# Reading the interface between an antibody Fv and an S1 motif protein

The target, an S1 motif domain-containing protein from Actinomycetes: MSEQTLAAGDVITATVTKAVPFGVLVECAGVPGLVRGMAADPGVELRVRVVEYDAAQQRFSATRE

The starting antibody Fv: VH: QVQLQESGPGLVEPSGTLSLTCAVSGGSVSGWYFLTWVRQTPGTGLEWIGEIMPDIAANYNPSLKSRVTISVDKSKNQFSLKLSSVIAADTAAYYCARGKSISSYFAYWGQGTLVTVSS VL: DIQMTQSPSSLSASVGDRVSITCRASQNIKKLLNWYQQKPGKAPKLLINAASNLQSGVPSRVSGSGSGTDFTLTISSLQSEDFATYYCQQDFGILITFGQGTKVEIK

Modelled complex:
């Protein structure tokens, strides 16, 4: 199992870590992500759909499932 | 391994500007980490000054927000603190810090540098 | 702002003692509470994140517990290297705050 298997369209569970002005920062198995256009408290688990994965920087963008 | 090192003048005149730089090695300032400044006095303990995640967010302690700027120099792999209009109460040890993740808990710290505000 | 209040402000203890330091948040911060140790002239050292997650290289005699508003750092059998000042810090809010510190001194 590789941590570099995230791809656009994947549905994953990510944990909110911090609110930012235009969404929330999240983590999935140590990989950071950004979910735009929503608010949630830190610690909340979200089902999200990956929009883009940047393998070089190991980070993703997503939308709420 | 990520290492942080503060640099800058140790003495600043009242009403002047405190200016410090944190050099980062073993990691990039462009990653999604909050790059953080914290200061400390015997009387006030640890006080968070602020943090920046480039292109994502910057957050500042409200008591300092009107006087503080944190910025990033990606080409030098450094981030900096400027605190304007300094007073004696700004005399402190200043630390740069960073976490292991996008969270704001700090696994990596610089050694700290004392800045004295004196006339 | 989320205020963090540590108790006690200081304590005296002997090698081998069990000591506990408490940290109370002014609102529910779930488990987003971190603990640091600091010795004179040194930067703080992260011991615990997320209330109970022990950092690599921290001895197992150190533990953390709690959630919501009340948190505890416990050292089960105090060693000479444990005499230091301890700080709690929350990262639930956008604005980061530290407790005022607890100095653990040799009796």
């Amino acid at each position: 199992m590789s941590e570099q298997t995230l791809a656009a369209g994947d549905v994953i569970t990510a944990t909110v870590t911090k609110a930012v002005p235009f969404g929330v920062l999240v983590e999935c198995a140590g990989v950071p992500g950004l979910v735009r256009g929503m608010a949630a408290d830190p610690g909340v688990e979200l089902r999200v759909r990956v929009v883009e994965y940047d393998a070089a920087q190991q980070r993703f963008s997503a939308t709420r499932e | 391994q990520v290492q942080l090192q503060e640099s800058g003048p140790g003495l600043v005149e009242p009403s002047g500007t405190l200016s410090l730089t944190c050099a980062v090695s073993g990691g990039s300032v462009s990653g999604w980490y909050f790059l953080t400044w914290v200061r400390q006095t015997p009387g006030t303990g640890l006080e968070w000054i602020g943090e920046i995640m480039p292109d994502i967010a910057a957050n500042y302690n409200p008591s300092l927000k009107s006087r503080v700027t944190i910025s990033v120099d990606k080409s030098k792999n450094q981030f900096s603190l400027k605190l304007s209009s300094v007073i004696a109460a700004d005399t402190a040890a200043y630390y740069c810090a960073r976490g292991k993740s996008i969270s704001s808990y700090f696994a990596y710290w610089g050694q700290g540098t004392l800045v004295t505000v004196s006339s | 702002d989320i205020q963090m209040t540590q108790s006690p402000s200081s304590l005296s203890a002997s090698v081998g003692d069990r000591v506990s330091i408490t940290c109370r948040a002014s609102q529910n911060i779930k488990k987003l509470l971190n603990w640091y140790q600091q010795k004179p002239g040194k930067a703080p050292k992260l011991l615990i994140n997320a209330a109970s997650n022990l950092q690599s290289g921290v001895p197992s005699r150190v533990s953390g517990s709690g959630s919501g508003t009340d948190f505890t750092l416990t050292i089960s059998s105090l060693q000479s290297e444990d005499f230091a000042t301890y700080y709690c810090q929350q990262d639930f809010g956008i604005l980061i705050t530290f407790g005022q510190g607890t100095k653990v001194e040799i009796k």

In the starting model, the heavy chain (HC) lay across target strand residues including Lys18, Val20, Leu25 and Pro32, while the light chain (LC) reached a loop at target Asp41 and Pro42. Antibody residues are numbered sequentially along each chain.

Nothing here was measured in a lab; both the structures and the effect of each change were computed. Each round altered the parent, the best design up to that point, and a change was carried forward only if it improved on that parent.

## 1. HC Glu51 to Thr

We began in CDR-H2, where HC Glu51 formed a salt bridge with target Lys18. Changing it to Thr was predicted to be deleterious, and the complex could no longer be modelled with confidence. Threonine is shorter and uncharged, so it probably left the lysine without a countercharge.

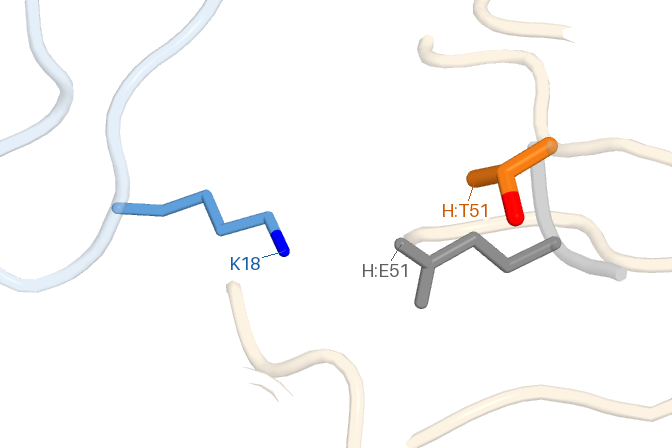
HC Glu51 to Thr beside target Lys18, with the old side chain in gray, the new one in orange and the target in blue. Dashes in these pictures mark polar contacts in a single prediction; only those that persist from model to model count as bonds in the text.

## 2. LC Phe92 to Trp

LC Phe92, in CDR-L3, rested against target Asp41 and Pro42. Trp here was expected to hurt, and it gave no reliable binding geometry. Aromatic rings often pack well on proline, but the larger indole may not have fitted against this loop.

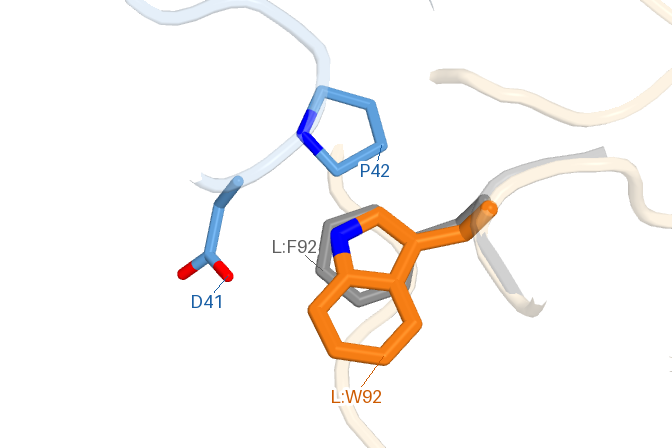
LC Phe92 to Trp, with target Asp41 and Pro42.

## 3. LC Gly93 to Leu

Next door, LC Gly93 only grazed target Lys18. The change to Leu was predicted to destabilize the complex, leaving its arrangement uncertain. So faint a contact explains little; perhaps the loop needed glycine's backbone freedom.

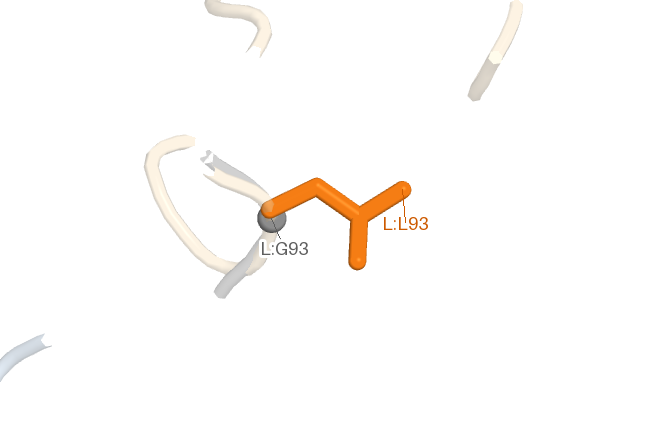
LC Gly93 to Leu, with no target residue near enough to draw.

## 4. HC Ser104 to Leu

From CDR-H3, HC Ser104 made a hydrogen bond to target Lys18. Leu in its place was predicted to weaken binding sharply, and no trustworthy model emerged. The likely cost was twofold: a lost hydroxyl, and a bulky nonpolar group beside a charge.

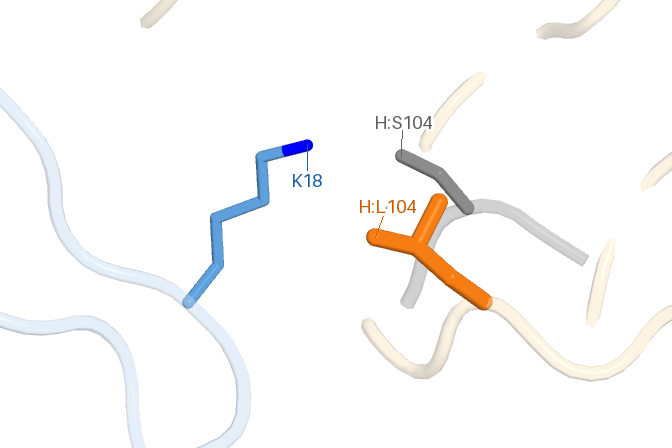
HC Ser104 to Leu, next to target Lys18.

## 5. HC Ile102 to Phe

HC Ile102, also in CDR-H3, nestled among target Thr17, Leu25, Val26, Glu27 and Pro32. Would another hydrophobic residue serve? Phe was predicted to be strongly deleterious, and the Fv had no convincing placement. A site this closely surrounded may have lacked room for a rigid ring.

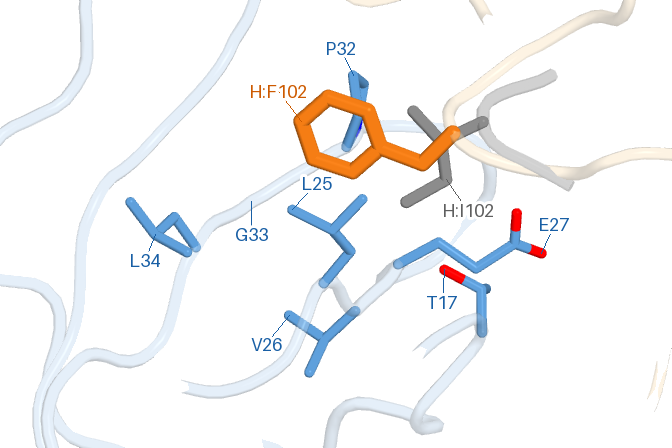
HC Ile102 to Phe, among target residues including Thr17, Leu25 and Pro32.

## 6. HC Trp32 to Asp

In CDR-H1, HC Trp32 covered target Pro32, Gly33, Leu34 and Arg59. Replacing it with Asp was expected to hurt badly, and the modelled interface became unreliable. Aspartate could in principle pair with the arginine, but it probably could not replace the broad face of the indole.

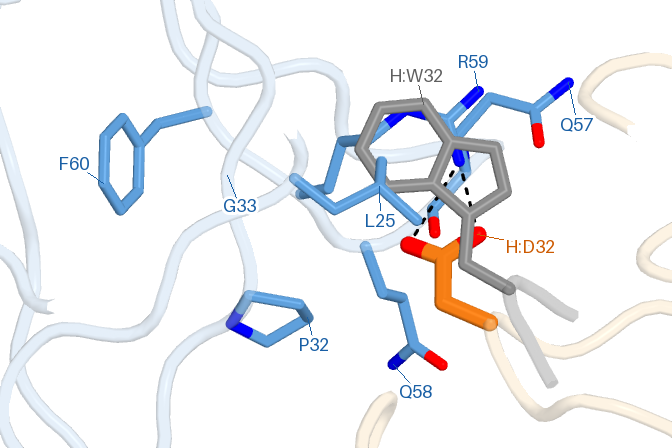
HC Trp32 to Asp, with target residues including Pro32, Gly33 and Arg59.

## 7. HC Ala57 to Phe

Back in CDR-H2, the methyl group of HC Ala57 touched target Val20. Enlarging it to Phe was predicted to weaken binding. With no dependable structure to inspect, we could only suspect that the ring crowded the target or its own loop.

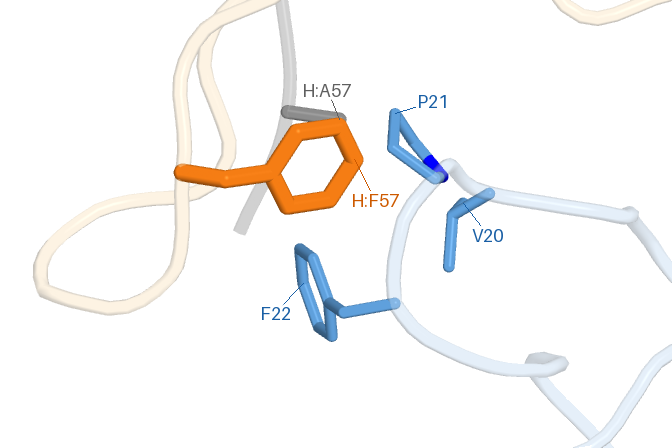
HC Ala57 to Phe, near target Val20, Pro21 and Phe22.

## 8. LC Ile96 to Phe

LC Ile96, in CDR-L3, had only marginal contact with target Lys18. Phe was predicted to be deleterious, and the docking was left in doubt. The target contact hardly accounts for that. This part of the loop usually lies near the heavy chain, where a ring might have disturbed the packing.

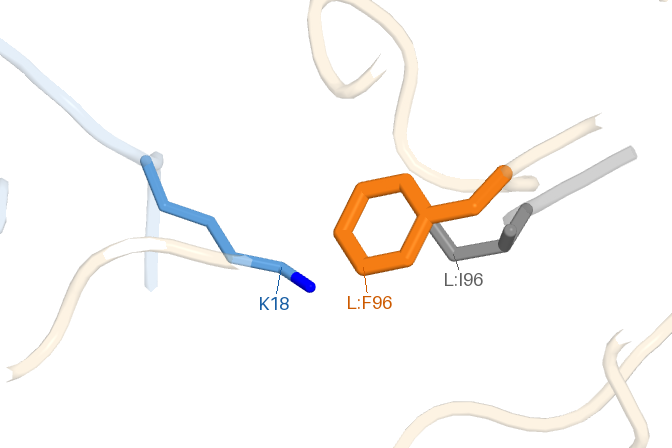
LC Ile96 to Phe, with target Lys18.

## 9. HC Met53 to Glu

HC Met53, in CDR-H2, leaned on target Leu25. The change to Glu was predicted to destabilize the complex, and no clear binding mode remained. A carboxylate against leucine would shed water without gaining a partner, which plausibly explained the loss.

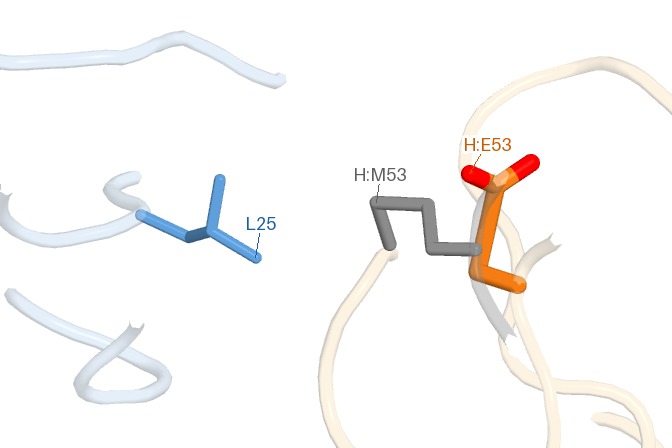
HC Met53 to Glu, beside target Leu25.

## 10. HC Ile56 to Glu

Further along CDR-H2, HC Ile56 contacted target Val20, Phe22 and Leu25. Glu here was predicted to strengthen binding, and this design became the parent.

The glutamate still lay against Phe22 and formed a salt bridge with target Arg36. Its neighbors adjusted too: HC Phe34 gained target Val20, HC Met53 gained Phe22, and HC Asn59 gained Pro21. Meanwhile HC Ala57 lost Val20, and HC Ile102 lost target Val26 and Glu27. The probable difference from the previous round was that this acid had a positive partner within reach.

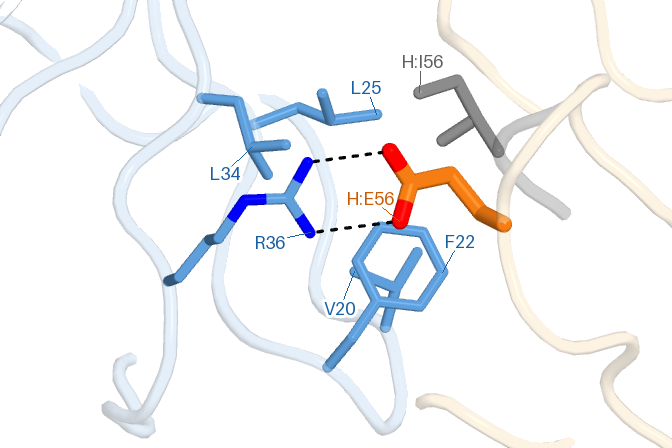
HC Ile56 to Glu, with target Val20, Phe22, Leu25, Leu34 and Arg36.

## 11. LC Ile94 to Tyr

In this parent, LC Ile94 of CDR-L3 sat on target Ala19, Val20 and Pro21. Tyr was expected to hurt greatly, and the complex could not be placed with any certainty. The compact, branched isoleucine probably followed this stretch better than a long phenol could.

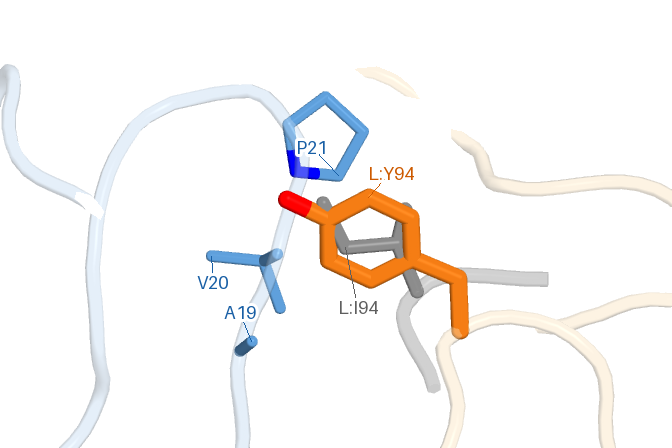
LC Ile94 to Tyr, against target Ala19, Val20 and Pro21.

## 12. LC Ile96 to Tyr

LC Ile96 still just brushed target Lys18. This time it became Tyr, which was predicted to be highly deleterious and yielded no credible pose. Together with the Phe result, that suggested little room for a ring, though the contacts did not reveal why.

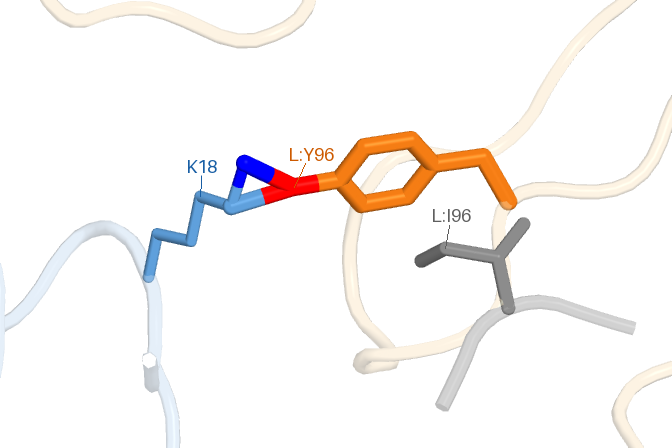
LC Ile96 to Tyr, near target Lys18.

## 13. HC Ala57 to Gly

By now HC Ala57 made only a glancing contact with target Phe22. Trimming it to Gly was predicted to stabilize the complex, and the change joined Glu56 in the parent.

Gly57 itself remained barely in touch with Phe22. However, HC Glu56 gained a contact with target Leu34, while HC Met53 lost Phe22. The benefit was probably indirect, with a smaller, more flexible residue letting the loop settle. That would also fit the earlier result with bulky Phe here.

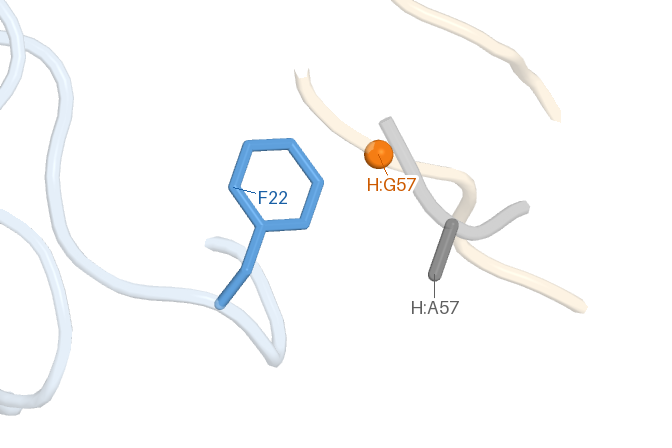
HC Ala57 to Gly, beside target Phe22.

## 14. LC Ile94 to Tyr

LC Ile94, still on target Ala19, Val20 and Pro21, was changed to Tyr in the updated parent. This was predicted to weaken binding substantially. Now there was a structure to examine: tyrosine kept only Pro21, and HC Trp32 lost a contact with target Leu25. The ring apparently fitted poorly and may have shifted the wider interface.

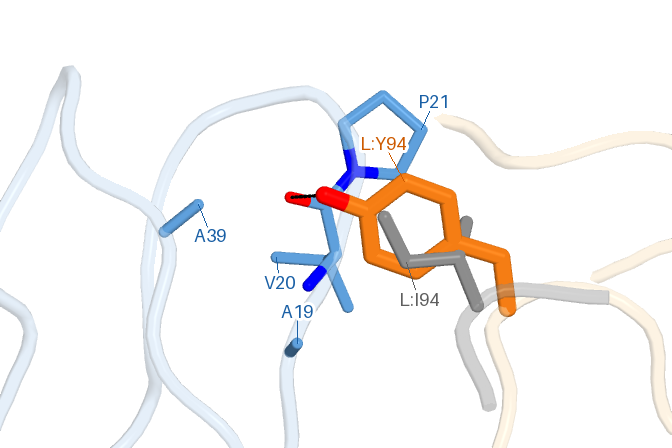
LC Ile94 to Tyr, with target Ala19, Val20, Pro21 and Ala39.

## 15. LC Leu32 to Glu

In CDR-L1, LC Leu32 packed against target Pro42. The change to Glu was expected to hurt. Glutamate still reached the proline, so the contacts alone did not explain the result. A charged group was probably a poorer match for that nonpolar ring, and it gained no salt bridge.

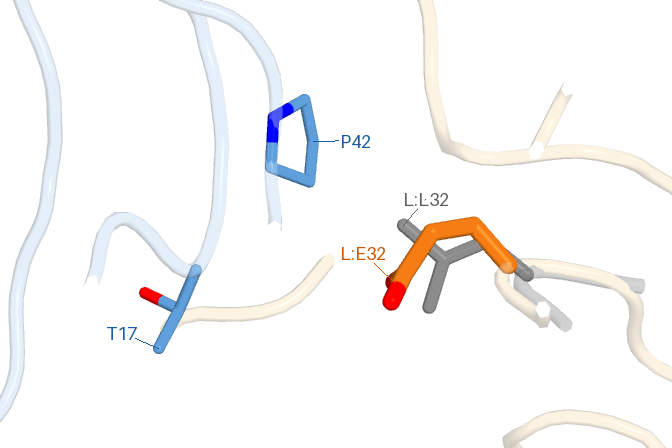
LC Leu32 to Glu, with target Thr17 and Pro42.

## 16. LC Gly93 to Glu

LC Gly93 had no consistent target contact in this parent. Glu was predicted to destabilize the complex severely, and the Fv's position became unclear. Since both a nonpolar and a charged replacement had fared poorly, the likely constraint was loop shape or space.

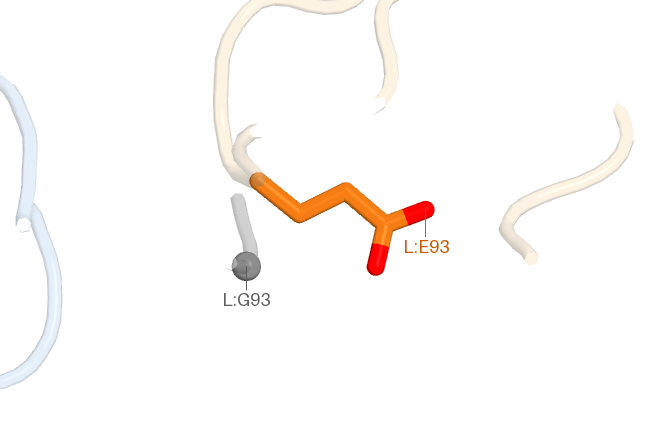
LC Gly93 to Glu, with no target residue within drawing distance.

## 17. HC Phe34 to Leu

HC Phe34, in CDR-H1, spanned target Lys18, Val20 and Leu25. Leu was predicted to be deleterious. It held on to Lys18 and Leu25 but missed Val20. HC Trp32 traded target Leu25 and Pro32 for Phe60, and HC Met53 regained Phe22. The smaller side chain seemed to underfill the site, letting its neighbors shift.

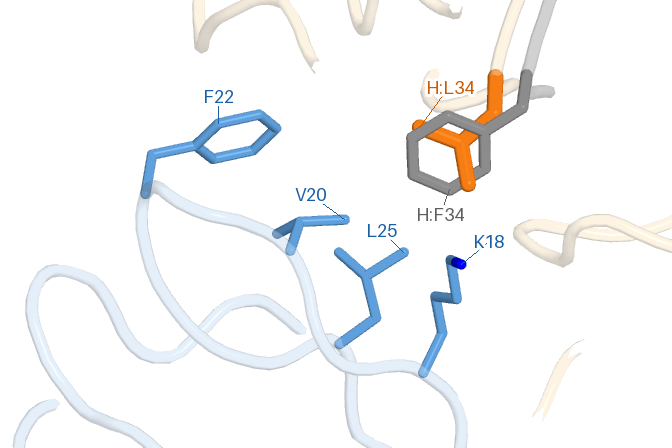
HC Phe34 to Leu, with target Lys18, Val20, Phe22 and Leu25.

## What this target wants from a binder

The best design carried two changes, HC Ile56 to Glu and HC Ala57 to Gly. It was predicted to bind far better than the starting Fv, although its modelled interface was only moderately certain.

Its sequence: VH: QVQLQESGPGLVEPSGTLSLTCAVSGGSVSGWYFLTWVRQTPGTGLEWIGEIMPDEGANYNPSLKSRVTISVDKSKNQFSLKLSSVIAADTAAYYCARGKSISSYFAYWGQGTLVTVSS VL: DIQMTQSPSSLSASVGDRVSITCRASQNIKKLLNWYQQKPGKAPKLLINAASNLQSGVPSRVSGSGSGTDFTLTISSLQSEDFATYYCQQDFGILITFGQGTKVEIK

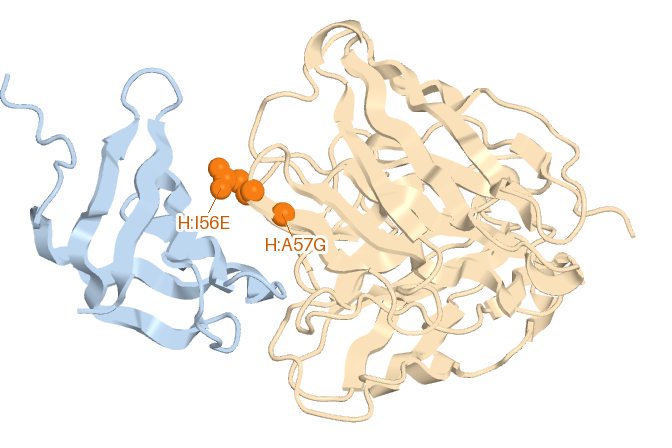
The final complex, with the target in pale blue, the Fv in pale orange and the changed side chains as orange spheres.

The predictions favored polar partners for two basic residues on the target. Lys18 was met by the acid of HC Glu51 and the small hydroxyl of HC Ser104. Arg36 was met by HC Glu56, through a salt bridge and a backbone hydrogen bond, with glycine preferred next door at HC 57.

Around these, they favored closely fitted nonpolar packing. That meant aromatic HC Trp32 over target Pro32 to Leu34 and Arg59, aromatic HC Phe34 across Lys18, Val20 and Leu25, and HC Met53 and Ile102 on Leu25. On the light chain, it meant Ile94 along target Ala19 to Pro21, and Leu32 and Phe92 on target Pro42.

They argued against acids on mainly nonpolar surfaces, against shrinking the CDR-H1 aromatics, and against larger rings at HC 57 and 102 or LC 92, 94 and 96. They also favored leaving LC Gly93 alone, even though it scarcely met the target.